# Tuning a minibinder's interface with FliJ

The target is the bacterial flagellar protein FliJ.

Target sequence: MAPKPHPLQAAVQVAQSREEEAAKWLAEAQQRLAEQENRLQQLTLFRGEYANQFQQEGGSGISARRFQDYAAFLNNLDQGVAQSRRQLERLQQELQRKRQDWVQTHAKTKALEEVLARDRKARSRREDQREQRDSDERNLRGSNARPRSADGEGS

Starting minibinder: MKKKRKEEIEVAKKMLEKIERIIERIEENDGNPRSVRFAKGMLKILKSMLESAEDNDDDDDDDDLDFLFSFMRNLLRMLIRMLKKINKR

Folding the sequences together gives this model.
């Protein structure tokens, strides 16, 4: 016989699907934030390395043209760091929103799973009580609830 | 705007390939190892920035591409000077 679907099972499955989707969005936001943190760190390190290289090369009479080229490149790096910090702040806010979304879907999934588990237990208890009454009725009618060996002799 | 941005991304890819080839040429011709390592590090960052720009192609923010092109131009100028210095040795 085909298994009988519990009425709440579809609601649990929908909630689980929504939680899984929210988890994917949260993971994506976490990935974007980590990539941006790494980019900011690398830009900061290269800005420092470039400034250090410039000082080492400038000790013996750097030309005005070369000094202007280094200054322009340092300015590009500083602008990149500033842009990366603003983007990092934006991604942190996005991550917070995705985390709140996941928490809400997770809480709903857990609540529905608990209700389903409680309802299944109550239904199982009612079925056990019904089966106990049916067994008692068989005993009162002389129905053979005894071991099957008695059935083989009857007849 | 989306078509213009896609075309700029293709131009940036070609510029990165040119930068990569010039770095390899400088390395093969015994360019300063510290300068080569720096240029390779910058190339890696620029590739990451281009990937981020491709992922945001629905965004109407052209500042990321303008900044990328400014970086690439300055790096290319530095590399060309290194090649000229190598050729004078």
């Amino acid at each position: 016989m085909a298994p009988k679907p519990h009425p709440l099972q579809a609601a649990v499955q929908v909630a689980q699907s929504r939680e899984e989707e929210a988890a994917k969005w949260l993971a994506e936001a976490q990935q974007r934030l980590a990539e941006q943190e790494n980019r900011l760190q690398q830009l900061t390190l290269f800005r420092g390395e470039y400034a250090n290289q410039f000082q080492q090369e400038g000790g013996s009479g750097i030309s005005a043209r070369r000094f202007q080229d280094y200054a322009a490149f340092l300015n590009n790096l500083d602008q990149g760091v500033a842009q990366s910090r603003r983007q990092l702040e934006r991604l942190q806010q996005e991550l917070q929103r995705k985390r709140q979304d996941w928490v809400q879907t997770h809480a709903k999934t857990k609540a529905l799973e608990e209700v389903l588990a409680r309802d299944r237990k109550a239904r199982s208890r009612r079925e056990d009580q019904r089966e106990q009454r049916d067994s008692d009725e068989r005993n009162l009618r002389g129905s053979n609830a005894r071991p099957r060996s008695a059935d083989g002799e009857g007849s | 705007m989306k078509k213009k941005r896609k075309e700029e991304i293709e131009v940036a890819k070609k510029m990165l390939e040119k930068i990569e080839r010039i770095i390899e040429r400088i390395e093969e011709n015994d360019g300063n190892p510290r300068s080569v390592r720096f240029a390779k590090g910058m190339l890696k960052i620029l590739k990451s920035m281009l990937e981020s720009a491709e992922d945001n192609d629905d965004d109407d923010d052209d500042d990321d591409l303008d900044f990328l092109f400014s970086f690439m131009r300055n790096l290319l100028r530095m590399l060309i000077r290194m090649l000229k210095k190598i050729n004078k040795r």

All structures and binding outcomes here are computed predictions, not measurements.

## The faces of the binder's second and third helices

The first mutant pairs G41E with F71V. Gly41, on the binder's second helix, only grazes target Phe46, while Phe71, on the third, rests against target Leu43, Phe73, Asn76 and Leu77. In this mutant, predicted binding is weaker than in the starting design, which stays. No reliable pose emerges. Valine may underfill a largely hydrophobic patch, but the new glutamate could also be responsible.

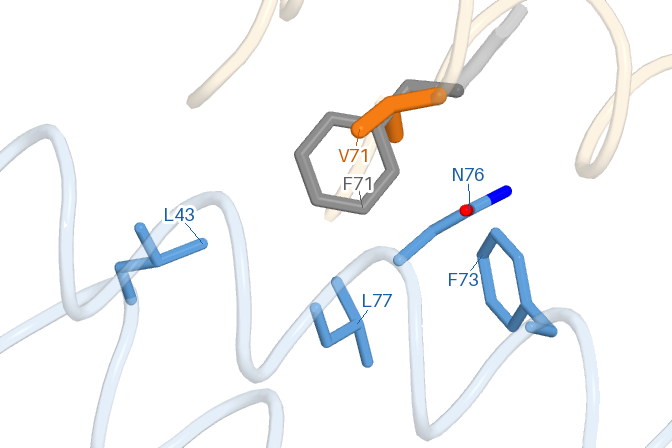
F71V, with the old side chain in gray, the new one in orange and target Leu43, Phe73, Asn76 and Leu77 in blue. Each close-up shows one of several predicted models, with close polar atoms joined by dashes; the discussion ignores those that don't recur across predictions.

S52I replaces a second-helix serine that brushes target Arg39. Predicted engagement intensifies greatly, making this the best design so far. The binder shifts: its Ile52 packs against target Gln87, and its Glu51 forms a salt bridge with target Arg39. A larger nonpolar side chain probably supplies packing that serine cannot.

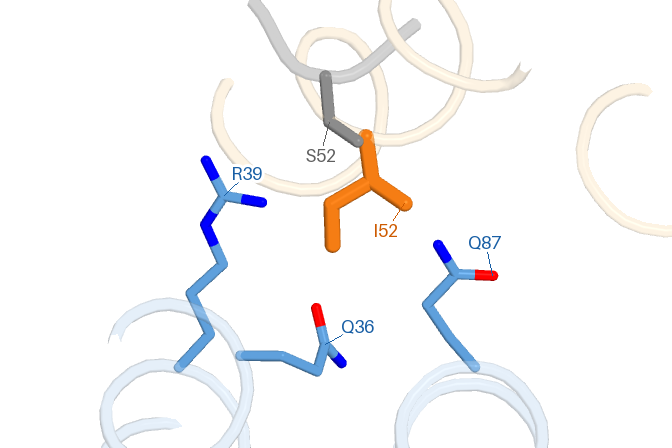
S52I beside target Gln36, Arg39 and Gln87.

I52V shortens that isoleucine beside target Gln87, while R81I removes a third-helix salt bridge to target Asp69. The prediction is for much weaker binding than in the best design so far, and both are dropped. With no dependable pose, lost packing and lost charge pairing remain equally plausible causes.

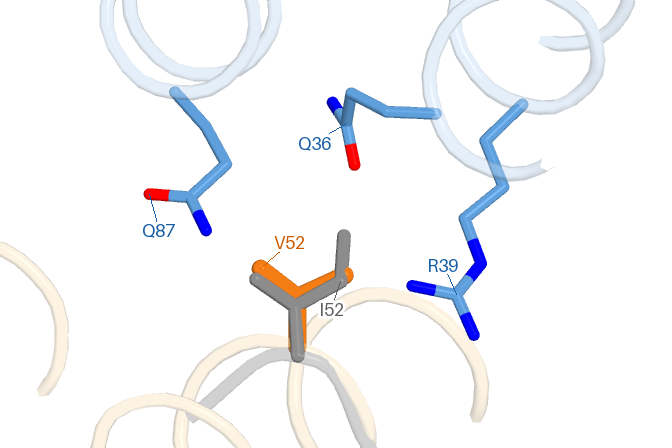
I52V laid onto the earlier design's pose, with target Gln36, Arg39 and Gln87.

Next, G41M gives a side chain to the glycine near target Phe46, and D60E alters a loop residue with no lasting target contact. In terms of predicted binding, the pair improves on the best design so far and is kept. Binder Met41 now lies against target Phe46, while Glu60 stays free. Binder Met49 also gains contact with target Gln83, and binder Asp55 a salt bridge to target Arg32. Covering the aromatic ring with methionine is the likelier benefit, although neither mutation is tested alone.

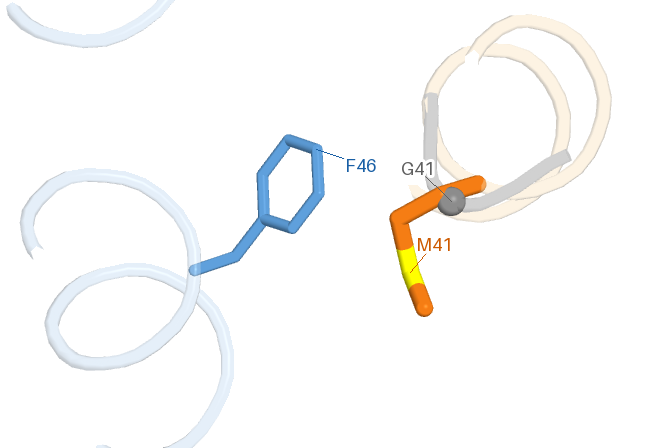
G41M beside target Phe46.

## Around target Tyr50 and Arg39

F38L and M49D both fall on the second helix. Binder Phe38 touches target Phe46, Tyr50 and Phe73; binder Met49 meets target Gly80 and Gln83, with a backbone hydrogen bond to the latter. In this mutant, the modelled bond with the target is stronger than in the best design so far, so both carry forward.

The binder repositions, setting Leu38 against target Phe46, Glu49, Tyr50 and Gln53. Its Asp49 takes over from Glu51 in the salt bridge to target Arg39, and its Arg34 reaches target Gln53 and Gln56. The new fit may outweigh binder Met42's lost packing against target Phe73 and Leu77, but the credit cannot be divided between the mutations.

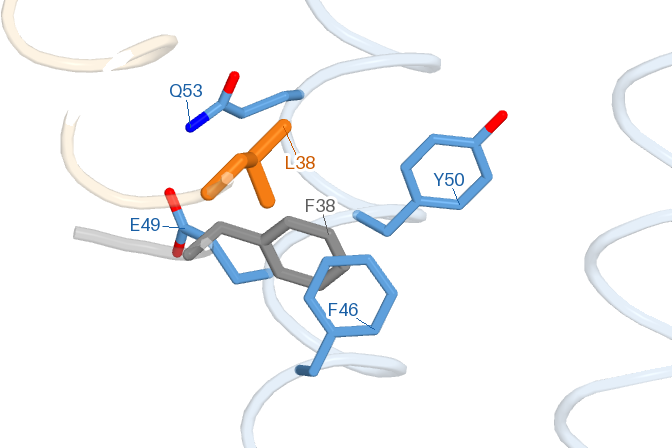
F38L, with the old binder laid onto the new pose, among target Phe46, Glu49, Tyr50 and Gln53.

L38M changes only the leucine nestled among target Phe46, Glu49, Tyr50 and Gln53. Predicted engagement persists about unchanged, and leucine stays. Methionine keeps these neighbours except Gln53, which also loses its backbone hydrogen bond with binder Arg34. Either nonpolar side chain seems to cover the aromatic rings adequately.

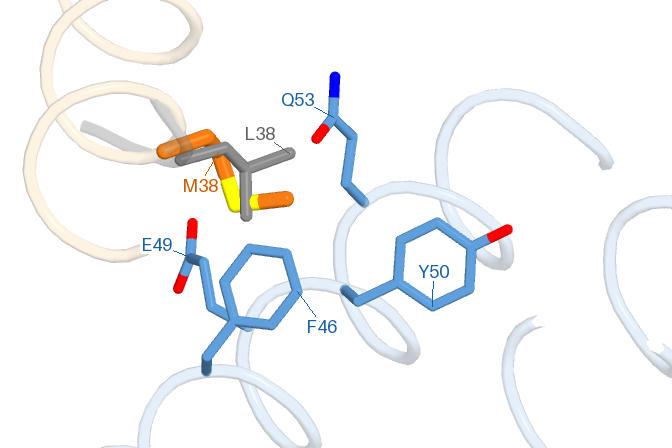
L38M with target Phe46, Glu49, Tyr50 and Gln53.

I52L and L75I each exchange one isomer for another. Binder Ile52 by now sits against target Glu35, Gln36 and Arg39, and third-helix Leu75 against target Phe73. For predicted binding, this is a step backward from the best design so far, and neither is kept. In a shifted pose, binder Leu52 has no stable contact, although Ile75 reaches target Leu77 as well as Phe73. Side-chain branching may matter at position 52, but the paired mutation leaves that uncertain.

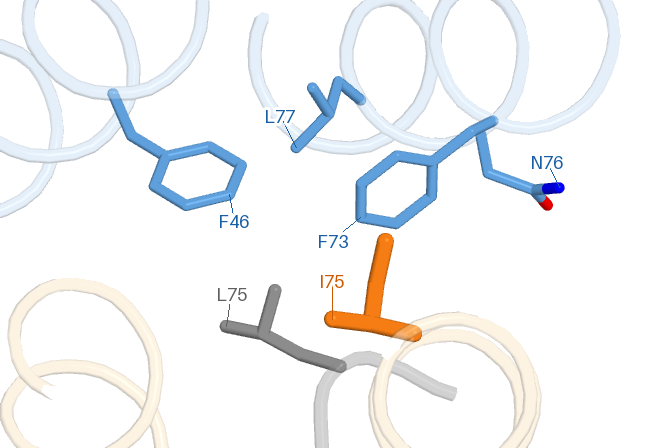
L75I with target Phe46, Phe73, Asn76 and Leu77.

L38H puts a polar ring in place of the leucine by target Phe46 and Tyr50, and D49E lengthens the aspartate paired with target Arg39. Here the computed bond is far weaker than in the best design so far, and the mutant is discarded. The binder moves. Its His38 touches target Tyr50 and hydrogen-bonds to Gln53 but leaves Phe46, and its Glu49 finds no steady partner. Either loss could be costly; keeping a charge does not guarantee keeping its salt bridge.

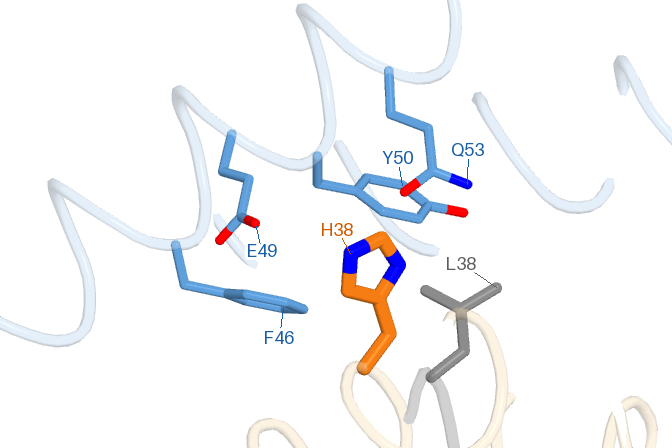
L38H, with the old binder laid onto the new pose, near target Phe46, Glu49, Tyr50 and Gln53.

I45F enlarges a second-helix residue lying against target Gln42, Leu43 and Phe46, while D49Q neutralizes the partner of target Arg39. Predicted engagement wanes sharply, so both are set aside. Binder Phe45 meets target Leu43, Phe46 and Leu77, and binder Gln49 hydrogen-bonds to target Arg39 and Gln42. However, the pose changes, and binder Arg34 loses target Gln53 and Gln56. The bulky ring may force a poorer fit, perhaps compounded by the change at position 49.

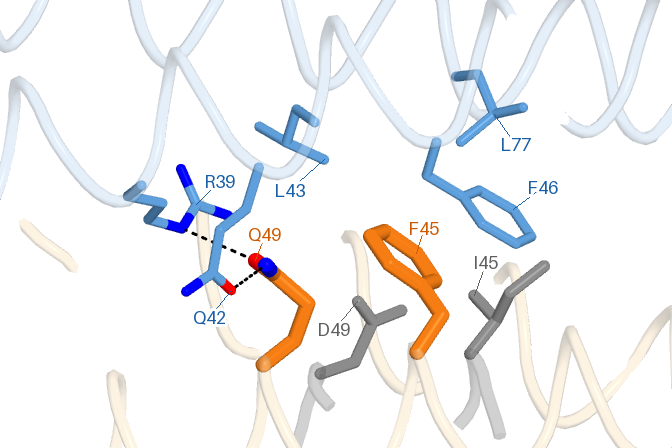
I45F and D49Q, with the old binder laid onto the new pose, beside target Arg39, Gln42, Leu43, Phe46 and Leu77.

## The polar rim and target Phe73

S48T and L68T place a threonine on each contacting helix. Binder Ser48 skims target Glu35, Asn38 and Arg39, and binder Leu68 just reaches that same arginine. The predicted binding is essentially unchanged from the best design so far, which stays. Binder Thr48 leans on target Arg39 and hydrogen-bonds to Gln42, while binder Thr68 bonds to target Gln83. Such bonds may do little more than replace bonds to water.

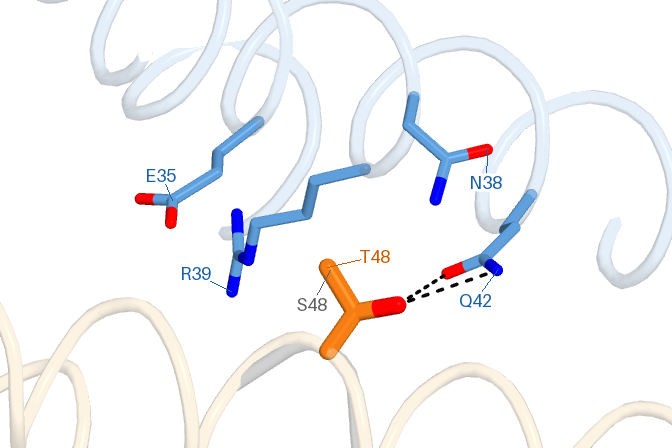
S48T with target Glu35, Asn38, Arg39 and Gln42.

D55H comes with M82F. Second-helix Asp55 makes a backbone hydrogen bond to target Arg32 and sits near the like charge of target Glu35; third-helix Met82 has no regular partner. In terms of predicted binding, this is neither a gain nor a loss, and neither mutation is adopted. Binder His55 keeps the backbone bond and adds a hydrogen bond to target Glu35, while Phe82 remains unengaged. The repulsion removed may have been mild.

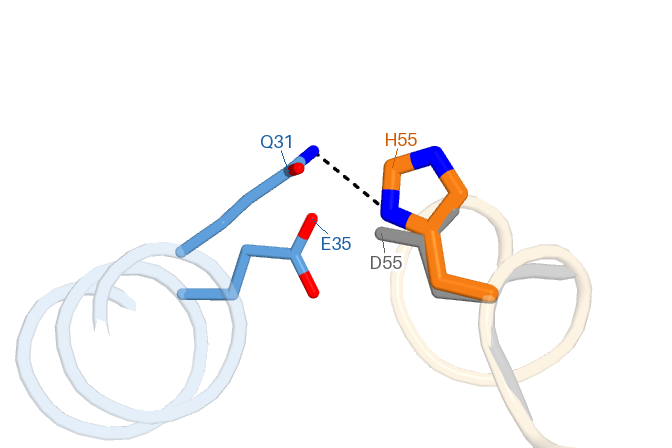
D55H beside target Gln31 and Glu35.

D55H appears again with M78E, which replaces a third-helix methionine resting on target Phe73. In this mutant, the expected bond is about as strong as in the best design so far, so nothing carries forward. Binder His55 behaves as before, and Glu78 hydrogen-bonds to target Tyr50 while still touching Phe73. Binder Leu38 loses its contact with that tyrosine, so gains and losses may cancel.

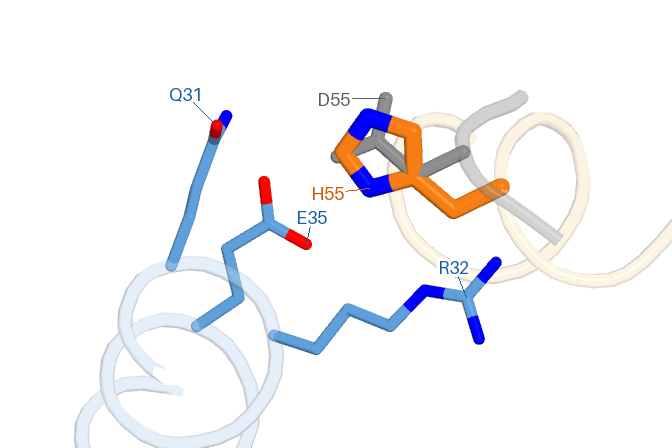
D55H with target Gln31, Arg32 and Glu35.

M78E, beside target Phe73, is next paired with N74I, at a third-helix asparagine in faint contact with target Asn76. Modelled engagement holds roughly steady, and the pair is left behind. Binder Ile74 packs against target Phe73 and Asn76, and binder Glu78 again bonds to target Tyr50. Binder Phe71 loses target Asn76, which suggests that packing is redistributed rather than improved.

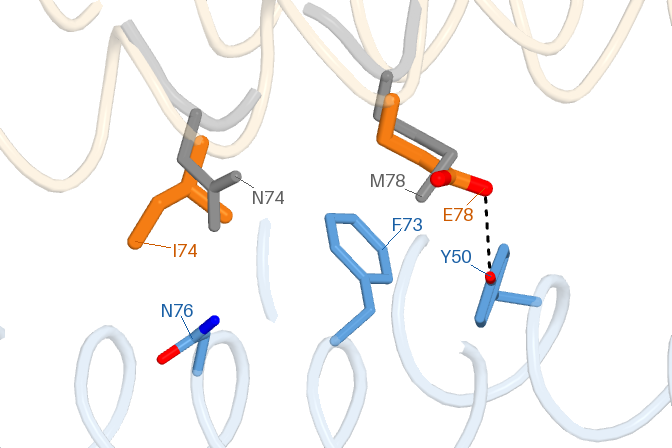
M78E and N74I with target Tyr50, Phe73 and Asn76.

L75Q swaps the binder leucine on target Phe73 for a polar amide. The prediction calls binding greatly weakened relative to the best design so far, and leucine is retained. Binder Gln75 still touches target Phe73 and adds Asn76, but binder Ile45 loses target Phe46, and Lys44 loses target Gln42. The likely penalty is burying an amide against a hydrophobic ring without replacing its hydrogen bonds to water.

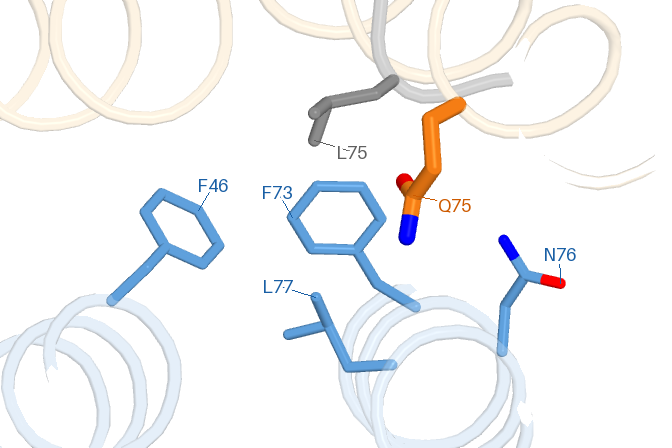
L75Q with target Phe46, Phe73, Asn76 and Leu77.

## Target Arg32 and Arg39

N56E and D59Q lie at the end of the second helix, where Asn56 hardly meets target Arg32 and Asp59 forms a salt bridge with it. For predicted binding, the pair neither improves on the best design so far nor falls behind, and it is not kept. Binder Glu56 makes no stable contact, and Gln59 only brushes the arginine. This peripheral salt bridge appears dispensable.

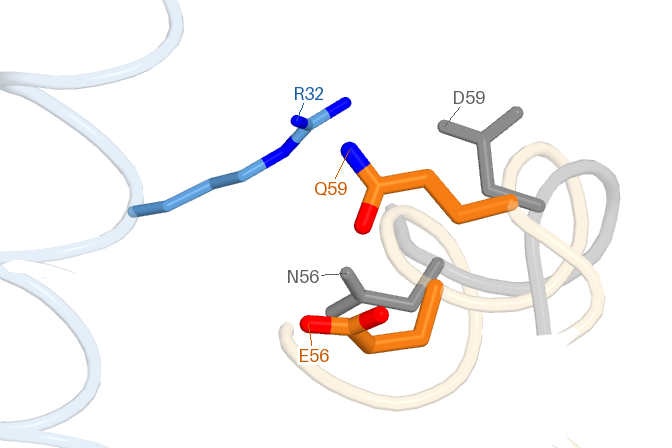
D59Q and N56E near target Arg32.

D49S removes the binder charge paired with target Arg39, while N56F replaces the asparagine grazing target Arg32. In this mutant, the predicted bond is about as strong as in the best design so far, which stands. Binder Ser49 hydrogen-bonds to target Arg39, and Phe56 finds no lasting partner. Binder Ser48 gains contact with target Arg39 and Gln42, and binder Glu60 pairs with target Arg32. These interactions may make up for the lost salt bridge.

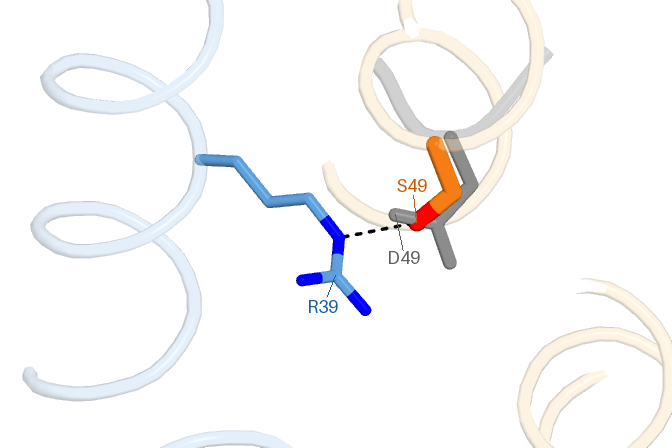
D49S beside target Arg39.

## The whole interface

The best design overall carries F38L, G41M, M49D, S52I and D60E. It has a confidently modelled interface and is predicted to bind far better than the start.

Final sequence: MKKKRKEEIEVAKKMLEKIERIIERIEENDGNPRSVRLAKMMLKILKSDLEIAEDNDDDEDDDDLDFLFSFMRNLLRMLIRMLKKINKR

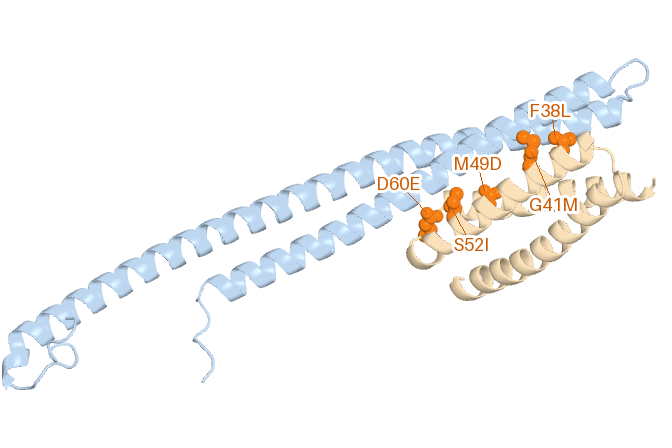
The final complex, with the target in pale blue, the binder in pale orange and side chains that differ from the start as orange spheres.

The predictions favor nonpolar cover for target Leu43, Phe46, Tyr50, Phe73 and Leu77. The binder provides it with leucine or methionine at 38, along with Met41, Met42, Ile45, Phe71 and Leu75. Further along, binder Ile52 packs against target Glu35, Gln36 and Arg39. Single mutations give the clearest support to isoleucine at 52 and a nonpolar residue at 75.

Around this core, the predictions favor a short polar partner for target Arg39 at binder position 49, either aspartate or serine, and a pose in which binder Arg34 reaches target Gln53 and Gln56. Extra hydrogen bonds at the rim bring no clear predicted gain.

The clearest thing to avoid is glutamine at binder position 75. Histidine at 38, glutamate at 41, phenylalanine at 45, glutamate or glutamine at 49, valine or leucine at 52, valine at 71 and isoleucine at 81 also deserve caution, although each fares poorly only as part of a pair.